# Side-chain replacements in a nanobody against ribosomal protein S23

The target is the bacterial 30S ribosomal protein S23.

Target sequence: MNVKVIKSYRDLIVWQKAHALGKKVIEICSKFPNIEEARIIKKQFIRAATSIPANIAEGYGGNKGRVFQNSLTIARRETTETDYWLLLSYELGYISHVSIKIFID

Starting nanobody, numbered sequentially rather than by an antibody scheme: EVQLVESGGGLVKPGGSLRLSCAASGFTFSLAAMAWFRQAPGKEREFVSKIFIIGILEYADSVKGRFTISRDNAKNSLYLQMNSLRAEDTAVYYCARDIPSPGSRSYIWGQGTLVTVSS

Computed backbone of the complex, before any changes:
């Protein structure tokens, strides 16, 4: 009896890792100081990070059954942007040295 | 003062394996996206693999499933495990540090290590 192939983007390991990353970013941003600059950066950081799994899911096209290079290209660009917001947040002191080590590990 | 020193290149038969290392110094390694590129004789330098600060991995289509990028932040080291090597994998392999900048991508390069895949 043949085992059926992946039925949902949720079965994709790359999506699972990106989804977990999005939750980690939301959690670390909750510790940002309550000032206007940090709020602006938090919004961009969360948007970029959560766009990664969203674009993987869109490219997978569950009902359409497609794997799509354009959506994966967008997900890669959002990954680069997420790295940038992480670095900026750390350099501004919104993420402690201890917290960034835990986050990267 | 940034230095990237590759090692682990050599001669290997087709189907064999090789592990490349890159020792990094002069910057905070754990906060840098790192990559491997390669350049075959007479060709342009081409992307092989990247590991982002956040730990997401990227591979060129030609090496997916055969090569694995990894890093050890405690040792300031980047690795490339190369399995199922083919003659077309013959190249000088470069360790690279990605420098984030708007609108363009900049890399700082190592000296390279030669990998030769031949019978």
């Amino acid at each position: 009896m043949n085992v059926k192939v992946i039925k949902s983007y949720r079965d994709l390991i790359v999506w699972q890792k990106a989804h977990a990353l999005g939750k980690k970013v939301i959690e670390i941003c909750s510790k940002f100081p309550n000032i206007e600059e940090a709020r602006i950066i938090k919004k961009q950081f969360i948007r970029a990070a959560t766009s990664i799994p969203a674009n993987i899911a869109e490219g997978y096209g569950g009902n359409k059954g497609r794997v799509f290079q354009n959506s994966l290209t967008i997900a890669r660009r959002e990954t680069t942007e997420t790295d940038y917001w992480l670095l900026l947040s750390y350099e501004l002191g919104y993420i402690s040295h201890v917290s960034i080590k835990i986050f990267i590990d | 003062e940034v230095q990237l020193v590759e090692s682990g290149g050599g001669l290997v038969k087709p189907g064999g394996s090789l592990r490349l290392s890159c020792a990094a110094s002069g910057f905070t390694f754990s906060l840098a996206a790192m990559a491997w590129f390669r350049q075959a004789p007479g060709k342009e330098r081409e992307f092989v693999s990247k590991i982002f600060i956040i730990g997401i991995l990227e591979y060129a289509d030609s090496v997916k499933g055969r090569f694995t990028i990894s890093r050890d932040n405690a040792k300031n080291s980047l690795y490339l495990q190369m399995n199922s090597l083919r003659a077309e994998d013959t190249a000088v392999y470069y360790c690279a540090r990605d420098i984030p900048s708007p609108g363009s991508r900049s890399y700082i390069w190592g000296q390279g290590t030669l990998v030769t895949v031949s019978s």

All structures here are computed models, and all binding outcomes are predictions drawn from them, not measurements.

Mutant 1. The predicted interaction with the target is essentially unaffected by S106T. Neither serine nor threonine at this CDR3 position keeps a lasting contact with the target, although the binder's Pro102 now meets target Tyr84. The starting design remains the reference, the best design so far, on which each new mutant is built.

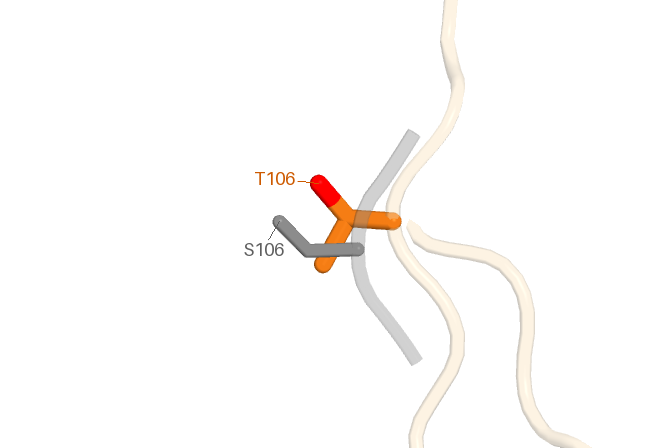
S106T, with the old side chain gray and the new one orange; target residues, blue in close-ups, are too distant to appear here. Throughout, dashed lines are the polar contacts of just the one model drawn; the text follows the consensus of the predictions, so the two can differ.

Mutant 2. The replacement is I54V, and the binder's predicted hold is tighter. In CDR2, Ile54 lies against target Leu21, Thr79, Thr82 and Asp83. Valine, one carbon smaller, keeps the Leu21 contact and the backbone hydrogen bond to Asp83, while binder Ile56 reaches target Ala18 and binder Pro102 reaches target Tyr84. The smaller side chain may let the loop settle more comfortably. This mutant becomes the reference.

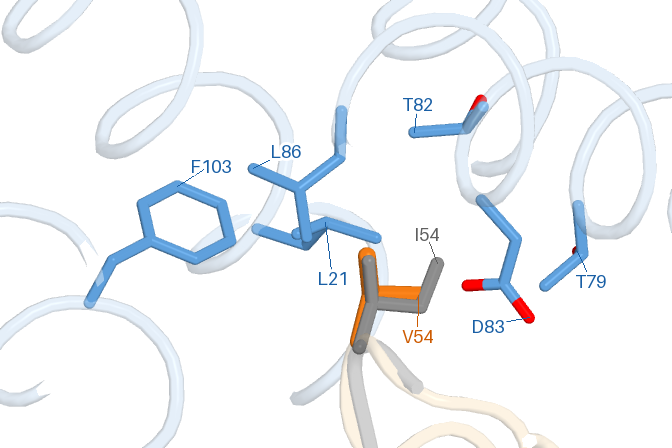
I54V among target Leu21, Thr79, Thr82 and Asp83.

Mutant 3. With F52E and P102S in place, the target is predicted to be engaged far worse than by the reference. The binder's Phe52 had covered target Thr79, Thr80 and Asp83, and its Pro102 had rested on target Tyr84. The mutant cannot be placed reliably. Repulsion between the new glutamate and Asp83 is plausible, but the replacements are not separated, and both are dropped.

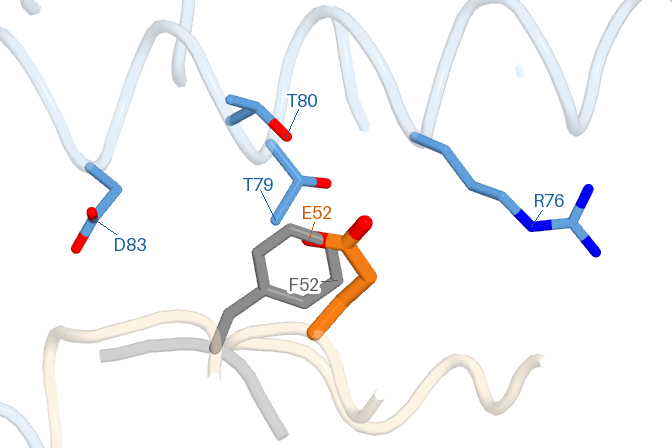
F52E beside target Thr79, Thr80 and Asp83.

Mutant 4. The modelled interaction between the target and the F52A mutant is about as good as before. Alanine only grazes target Thr79 and Asp83, and binder Pro100 leaves target Leu87. However, the binder's Lys50 and Arg105 gain hydrogen bonds to target Thr80, which may compensate for the missing ring. The reference keeps Phe52.

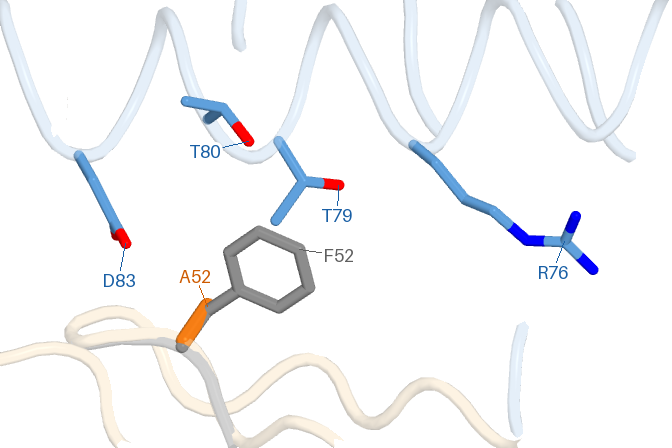
F52A near target Thr79, Thr80 and Asp83.

Mutant 5. The replacement is F52D, and the expected hold is far looser. The ring's contacts with target Thr79, Thr80 and Asp83 give way to a complex with no dependable arrangement. Since alanine is tolerated, loss of the ring is an unlikely cause. More probably, a carboxylate is costly to bury beside Asp83. The reference stands.

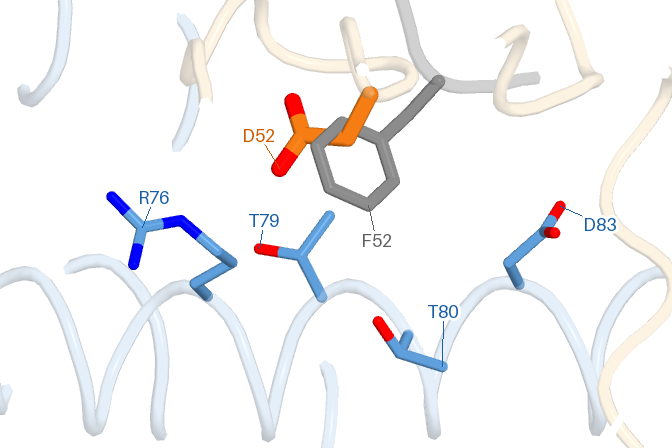
F52D with target Arg76, Thr79, Thr80 and Asp83.

Mutant 6. With F52Y and E58Y in place, predicted engagement is better than with the reference. Binder Tyr52 preserves the phenylalanine's contacts and adds a hydrogen bond to target Thr80. Further along CDR2, Tyr58 gives up the glutamate's salt bridge to target Arg76, but lies against Arg76 and Thr79 and hydrogen bonds to Thr79 and the backbone of Ala75. Tyrosine offers both a flat surface and a hydroxyl, which seems to suit this polar stretch of helix, though neither replacement can be credited alone. Both enter the reference.

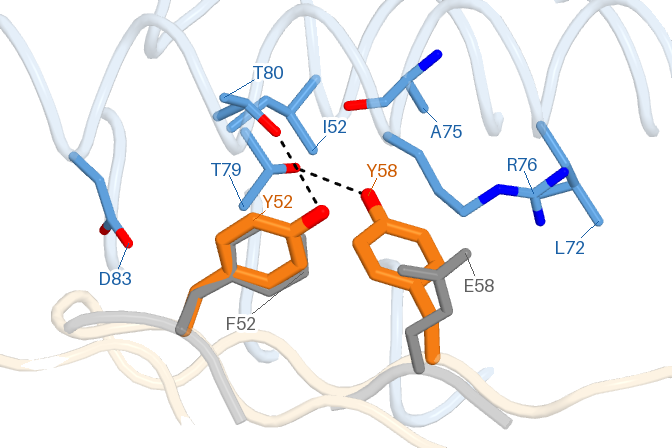
F52Y and E58Y along target Ala75, Arg76, Thr79 and Thr80.

Mutant 7. The computed interaction between the target and the V54T, Y58E mutant suffers greatly. Binder Thr54 retains the valine's contacts and adds a hydrogen bond to target Asp83. Binder Glu58 recovers the salt bridge to target Arg76 but loses the tyrosine's bonds to Ala75 and Thr79, and binder Tyr52 no longer bonds to target Thr80. The cost may come from these losses, from a hydroxyl beside the target's nonpolar Leu21, or from both. Neither replacement is kept.

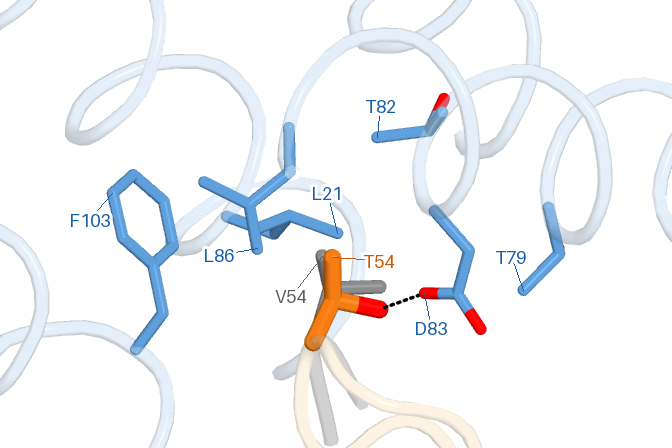
V54T beside target Leu21 and Asp83.

Mutant 8. The replacements are I56F and Y58A, and the predicted hold is looser. In CDR2, Ile56 touches target Lys17, Ala18, Leu21 and Thr79, and phenylalanine trades Lys17 and Leu21 for target Ile52. Binder Ala58 scarcely reaches target Arg76 and cannot make the tyrosine's hydrogen bonds. The binder also loses the Tyr52 bond to target Thr80 and the Val54 packing against target Asp83. Removing Tyr58 is a likely cost, but the phenylalanine's share is unknown. The reference is unchanged.

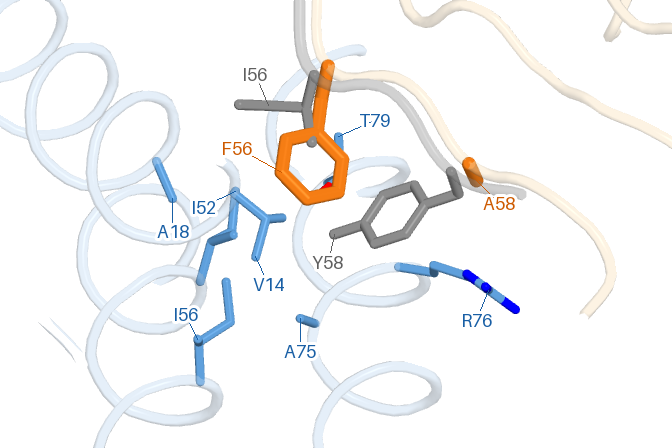
I56F and Y58A with target Ala18, Ile52, Arg76 and Thr79.

Mutant 9. With S30H and Y52D in place, modelled engagement is far worse, and no credible binding arrangement emerges. In the reference, Ser30 of CDR1 only brushes target Ile104, whereas binder Tyr52 covers target Thr79, Thr80 and Asp83. Mutant 5 suggests that the aspartate could account for the result, leaving the histidine's effect unclear. Both replacements are discarded.

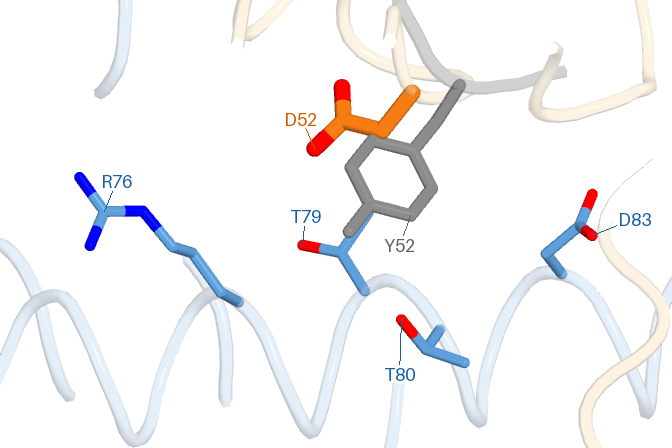
Y52D near target Thr79, Thr80 and Asp83.

Mutant 10. The predicted interaction between the target and the Y52A, D98E mutant benefits. Binder Ala52 gives up most of the tyrosine's contacts. In CDR3, Asp98 had no persistent partner, but the longer Glu98 touches and hydrogen bonds to target Thr80, despite approaching the like charge of Asp83. Binder Lys50 also bonds to Thr80, and joins framework Phe47 against target Arg76. Meanwhile, binder Leu31, Val54 and Ile56 lose packing against target Leu87, Asp83 and Lys17, respectively. As in mutant 4, removing the ring appears to open Thr80 to other partners. The gain belongs to the pair, and both pass into the reference.

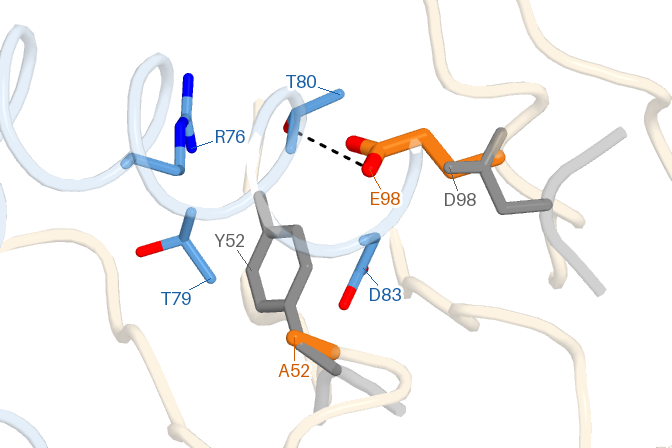
Y52A and D98E around target Thr79, Thr80 and Asp83.

Mutant 11. The replacement is Y58E, and the computed hold is looser. Glutamate forms a salt bridge with target Arg76 but forfeits the tyrosine's packing and hydrogen bonds at Ala75 and Thr79. The binder's Phe47 and Lys50 also leave Arg76, and new contacts from its Leu31 and Ile56 do not make up the difference. This single replacement isolates the value of Tyr58, perhaps because a salt bridge competing with water is worth less than a well-seated ring. The reference keeps tyrosine.

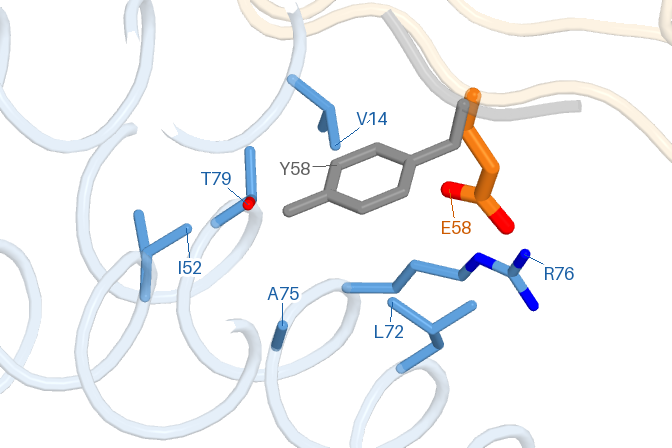
Y58E beside target Ala75, Arg76 and Thr79.

Mutant 12. With Y58E and P100V in place, the target is predicted to be engaged worse than by the reference. Binder Glu58 again loses target Ala75 and Thr79, and now touches Arg76 without a salt bridge. In CDR3, Pro100 spans target Thr80, Asp83 and Tyr84, while valine reaches only Tyr84. Because Y58E is unfavorable alone, no separate penalty can be assigned to valine. Neither is carried forward.

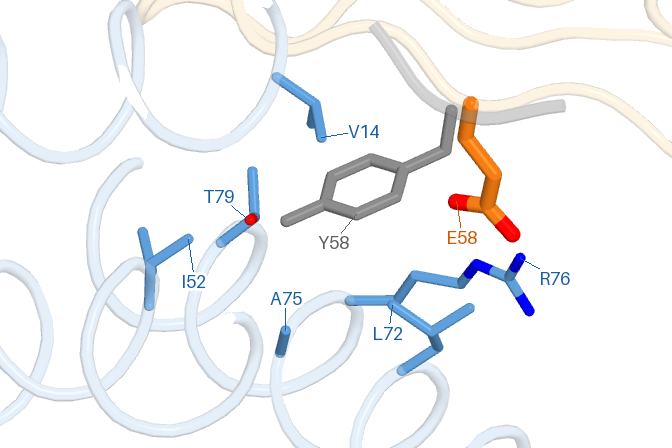
Y58E with target Leu72, Ala75, Arg76 and Thr79.

Mutant 13. The modelled interaction between the target and the V54L mutant suffers. Leucine keeps the valine's contact with target Leu21 and extends to Leu86, Phe103 and Ile104. Yet the backbone hydrogen bonds from binder residues 53 and 54 to target Asp83 disappear. The longer side chain probably displaces the loop, gaining nonpolar contact at the expense of bonds that need precise geometry. Val54 stays in the reference.

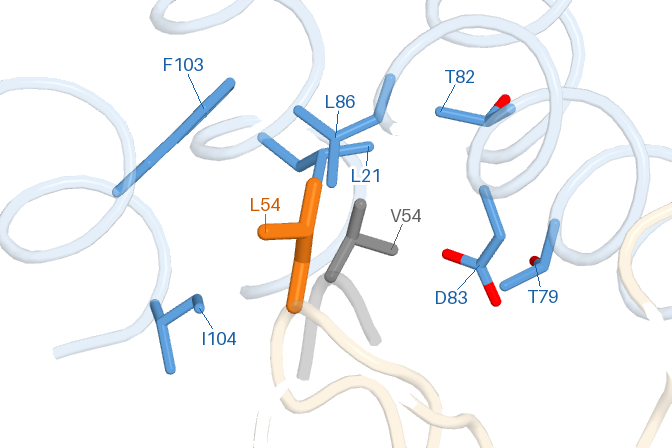
V54L among target Leu21, Asp83, Leu86, Phe103 and Ile104.

Mutant 14. The replacement is V54E, and the expected hold is far looser. Valine had rested on target Leu21 with its backbone bonded to Asp83, but the mutant's placement is too uncertain for contacts to be read. A glutamate here would presumably bury its charge between a hydrocarbon side chain and another acid. It is not retained.

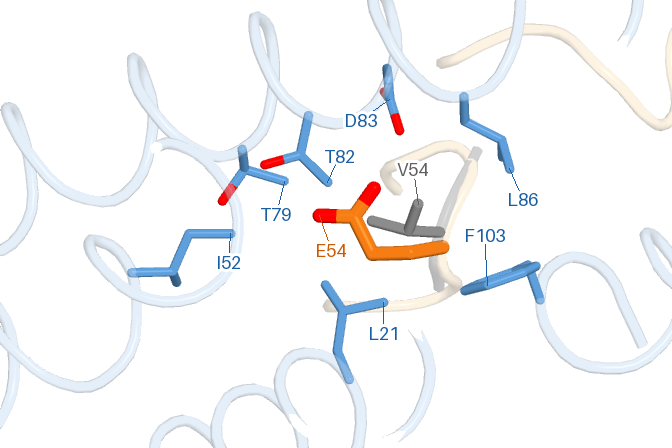
V54E laid onto the earlier design's pose, near target Leu21, Asp83 and Leu86.

Mutant 15. With A52D in place, predicted engagement is far worse than with the reference. Alanine makes only glancing contact with target Thr79 and Asp83, yet aspartate leaves the binder without a well-defined position. No ring is lost this time, which strengthens the inference that the acid itself is unwelcome beside Asp83. The reference keeps Ala52.

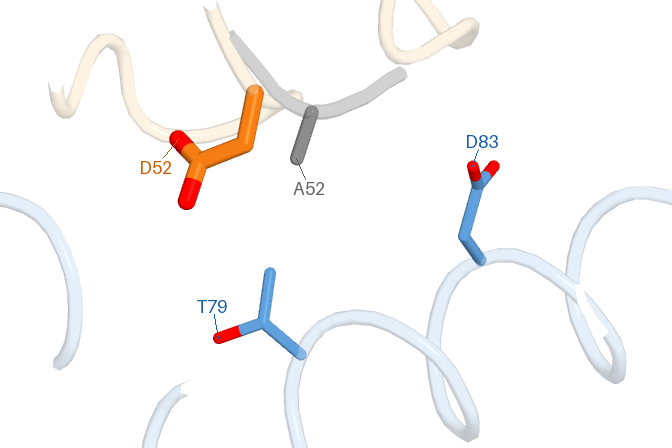
A52D beside target Thr79 and Asp83.

Mutant 16. The computed interaction between the target and the L31I, A52N mutant suffers severely, and no trustworthy complex results. In the reference, Leu31 of CDR1 lies against target Tyr90, Ile100 and Ile104, and binder Ala52 sits near target Thr79 and Asp83. Isoleucine's branching may fit the first patch poorly, or asparagine's amide may lack partners at the second. These explanations cannot be separated, and both replacements are dropped.

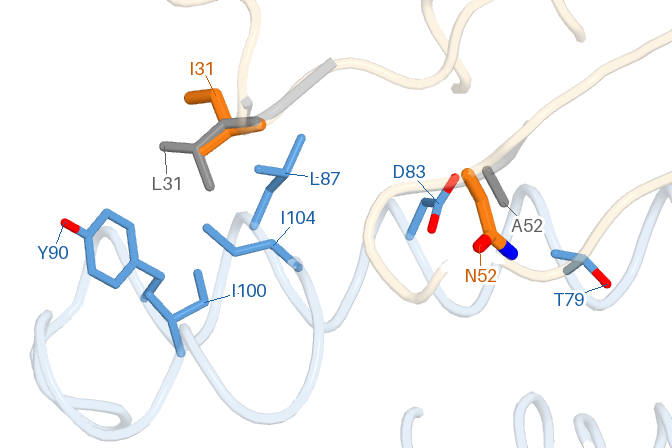
L31I and A52N laid onto the earlier design's pose, with target Thr79, Asp83, Tyr90, Ile100 and Ile104.

Mutant 17. The replacements are I53Y and E98R, and the predicted hold is far looser. Binder Ile53 had touched target Asp83 and Leu87 while bonding to Asp83 through its backbone, and binder Glu98 had bonded to target Thr80. The mutant has no reliable placement, so its contacts offer no explanation, although either larger side chain might crowd the helix. The reference is retained.

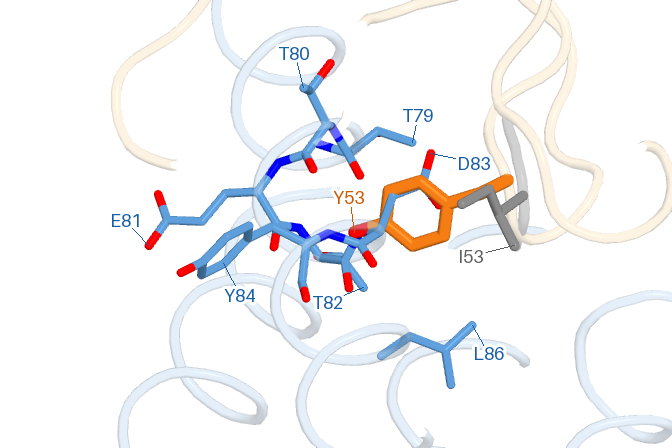
I53Y laid onto the earlier design's pose, near target Thr80, Asp83 and Tyr84.

Mutant 18. With I56N in place, the target is expected to be engaged far worse than by the reference. Isoleucine covers the nonpolar patch of target Ala18, Leu21 and Ile52, whereas asparagine finds no stable contact. The binder shifts, and its Leu31 parts from target Ile104. The hydrophobic side chain therefore seems to help fix the whole binder's orientation. The replacement is not kept.

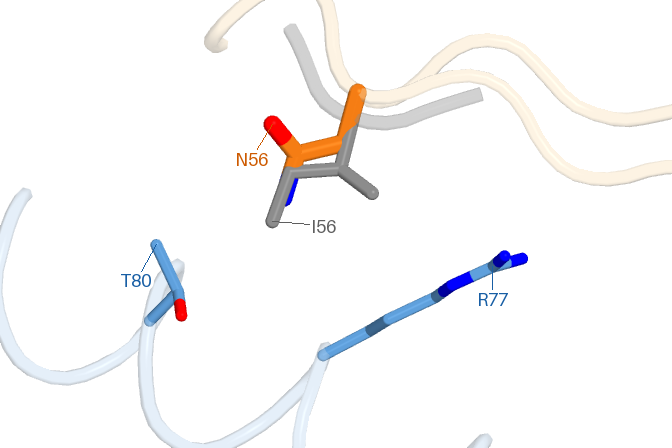
I56N with the old binder laid onto the new pose, near target Arg77 and Thr80.

The best design overall is mutant 10, which differs from the start by F52A, I54V, E58Y and D98E. It is predicted to bind far better than the starting nanobody, and its interface is modelled with confidence.

Final sequence: EVQLVESGGGLVKPGGSLRLSCAASGFTFSLAAMAWFRQAPGKEREFVSKIAIVGILYYADSVKGRFTISRDNAKNSLYLQMNSLRAEDTAVYYCAREIPSPGSRSYIWGQGTLVTVSS

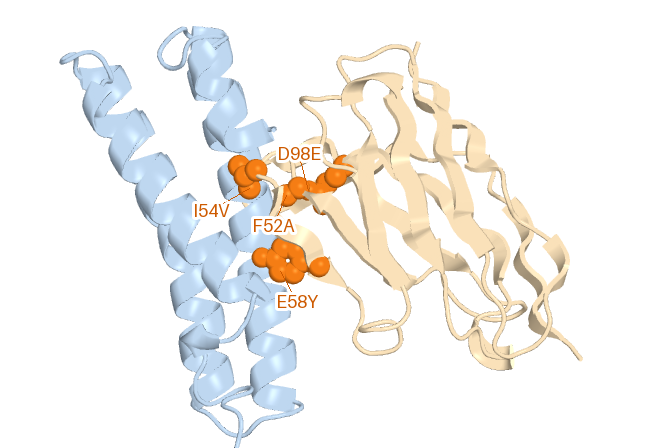
The final complex, with the target pale blue, the binder pale orange and side chains that differ from the start as orange spheres.

Against this target, the predictions favor an interface carried mainly by CDR2. Binder Ile53 and Val54 present their backbone to target Asp83, with valine preferred at 54 over isoleucine or leucine. Position 56 calls for a hydrophobic side chain such as isoleucine against target Ala18, Leu21 and Ile52. Position 58 does best with tyrosine, which lies along target Arg76 and hydrogen bonds to Ala75 and Thr79. Binder position 52 accepts an aromatic ring or alanine, and the best combination pairs alanine with Glu98, so that Glu98 and Lys50 bond to target Thr80. The binder's Leu31, Pro100 and Pro102 add nonpolar contacts, although none is tested alone.

The predictions disfavor an acid at binder position 52 or 54, asparagine at 56, and exchanging Tyr58 for a salt bridge. They also disfavor added bulk at 54 when it costs the backbone hydrogen bonds to target Asp83.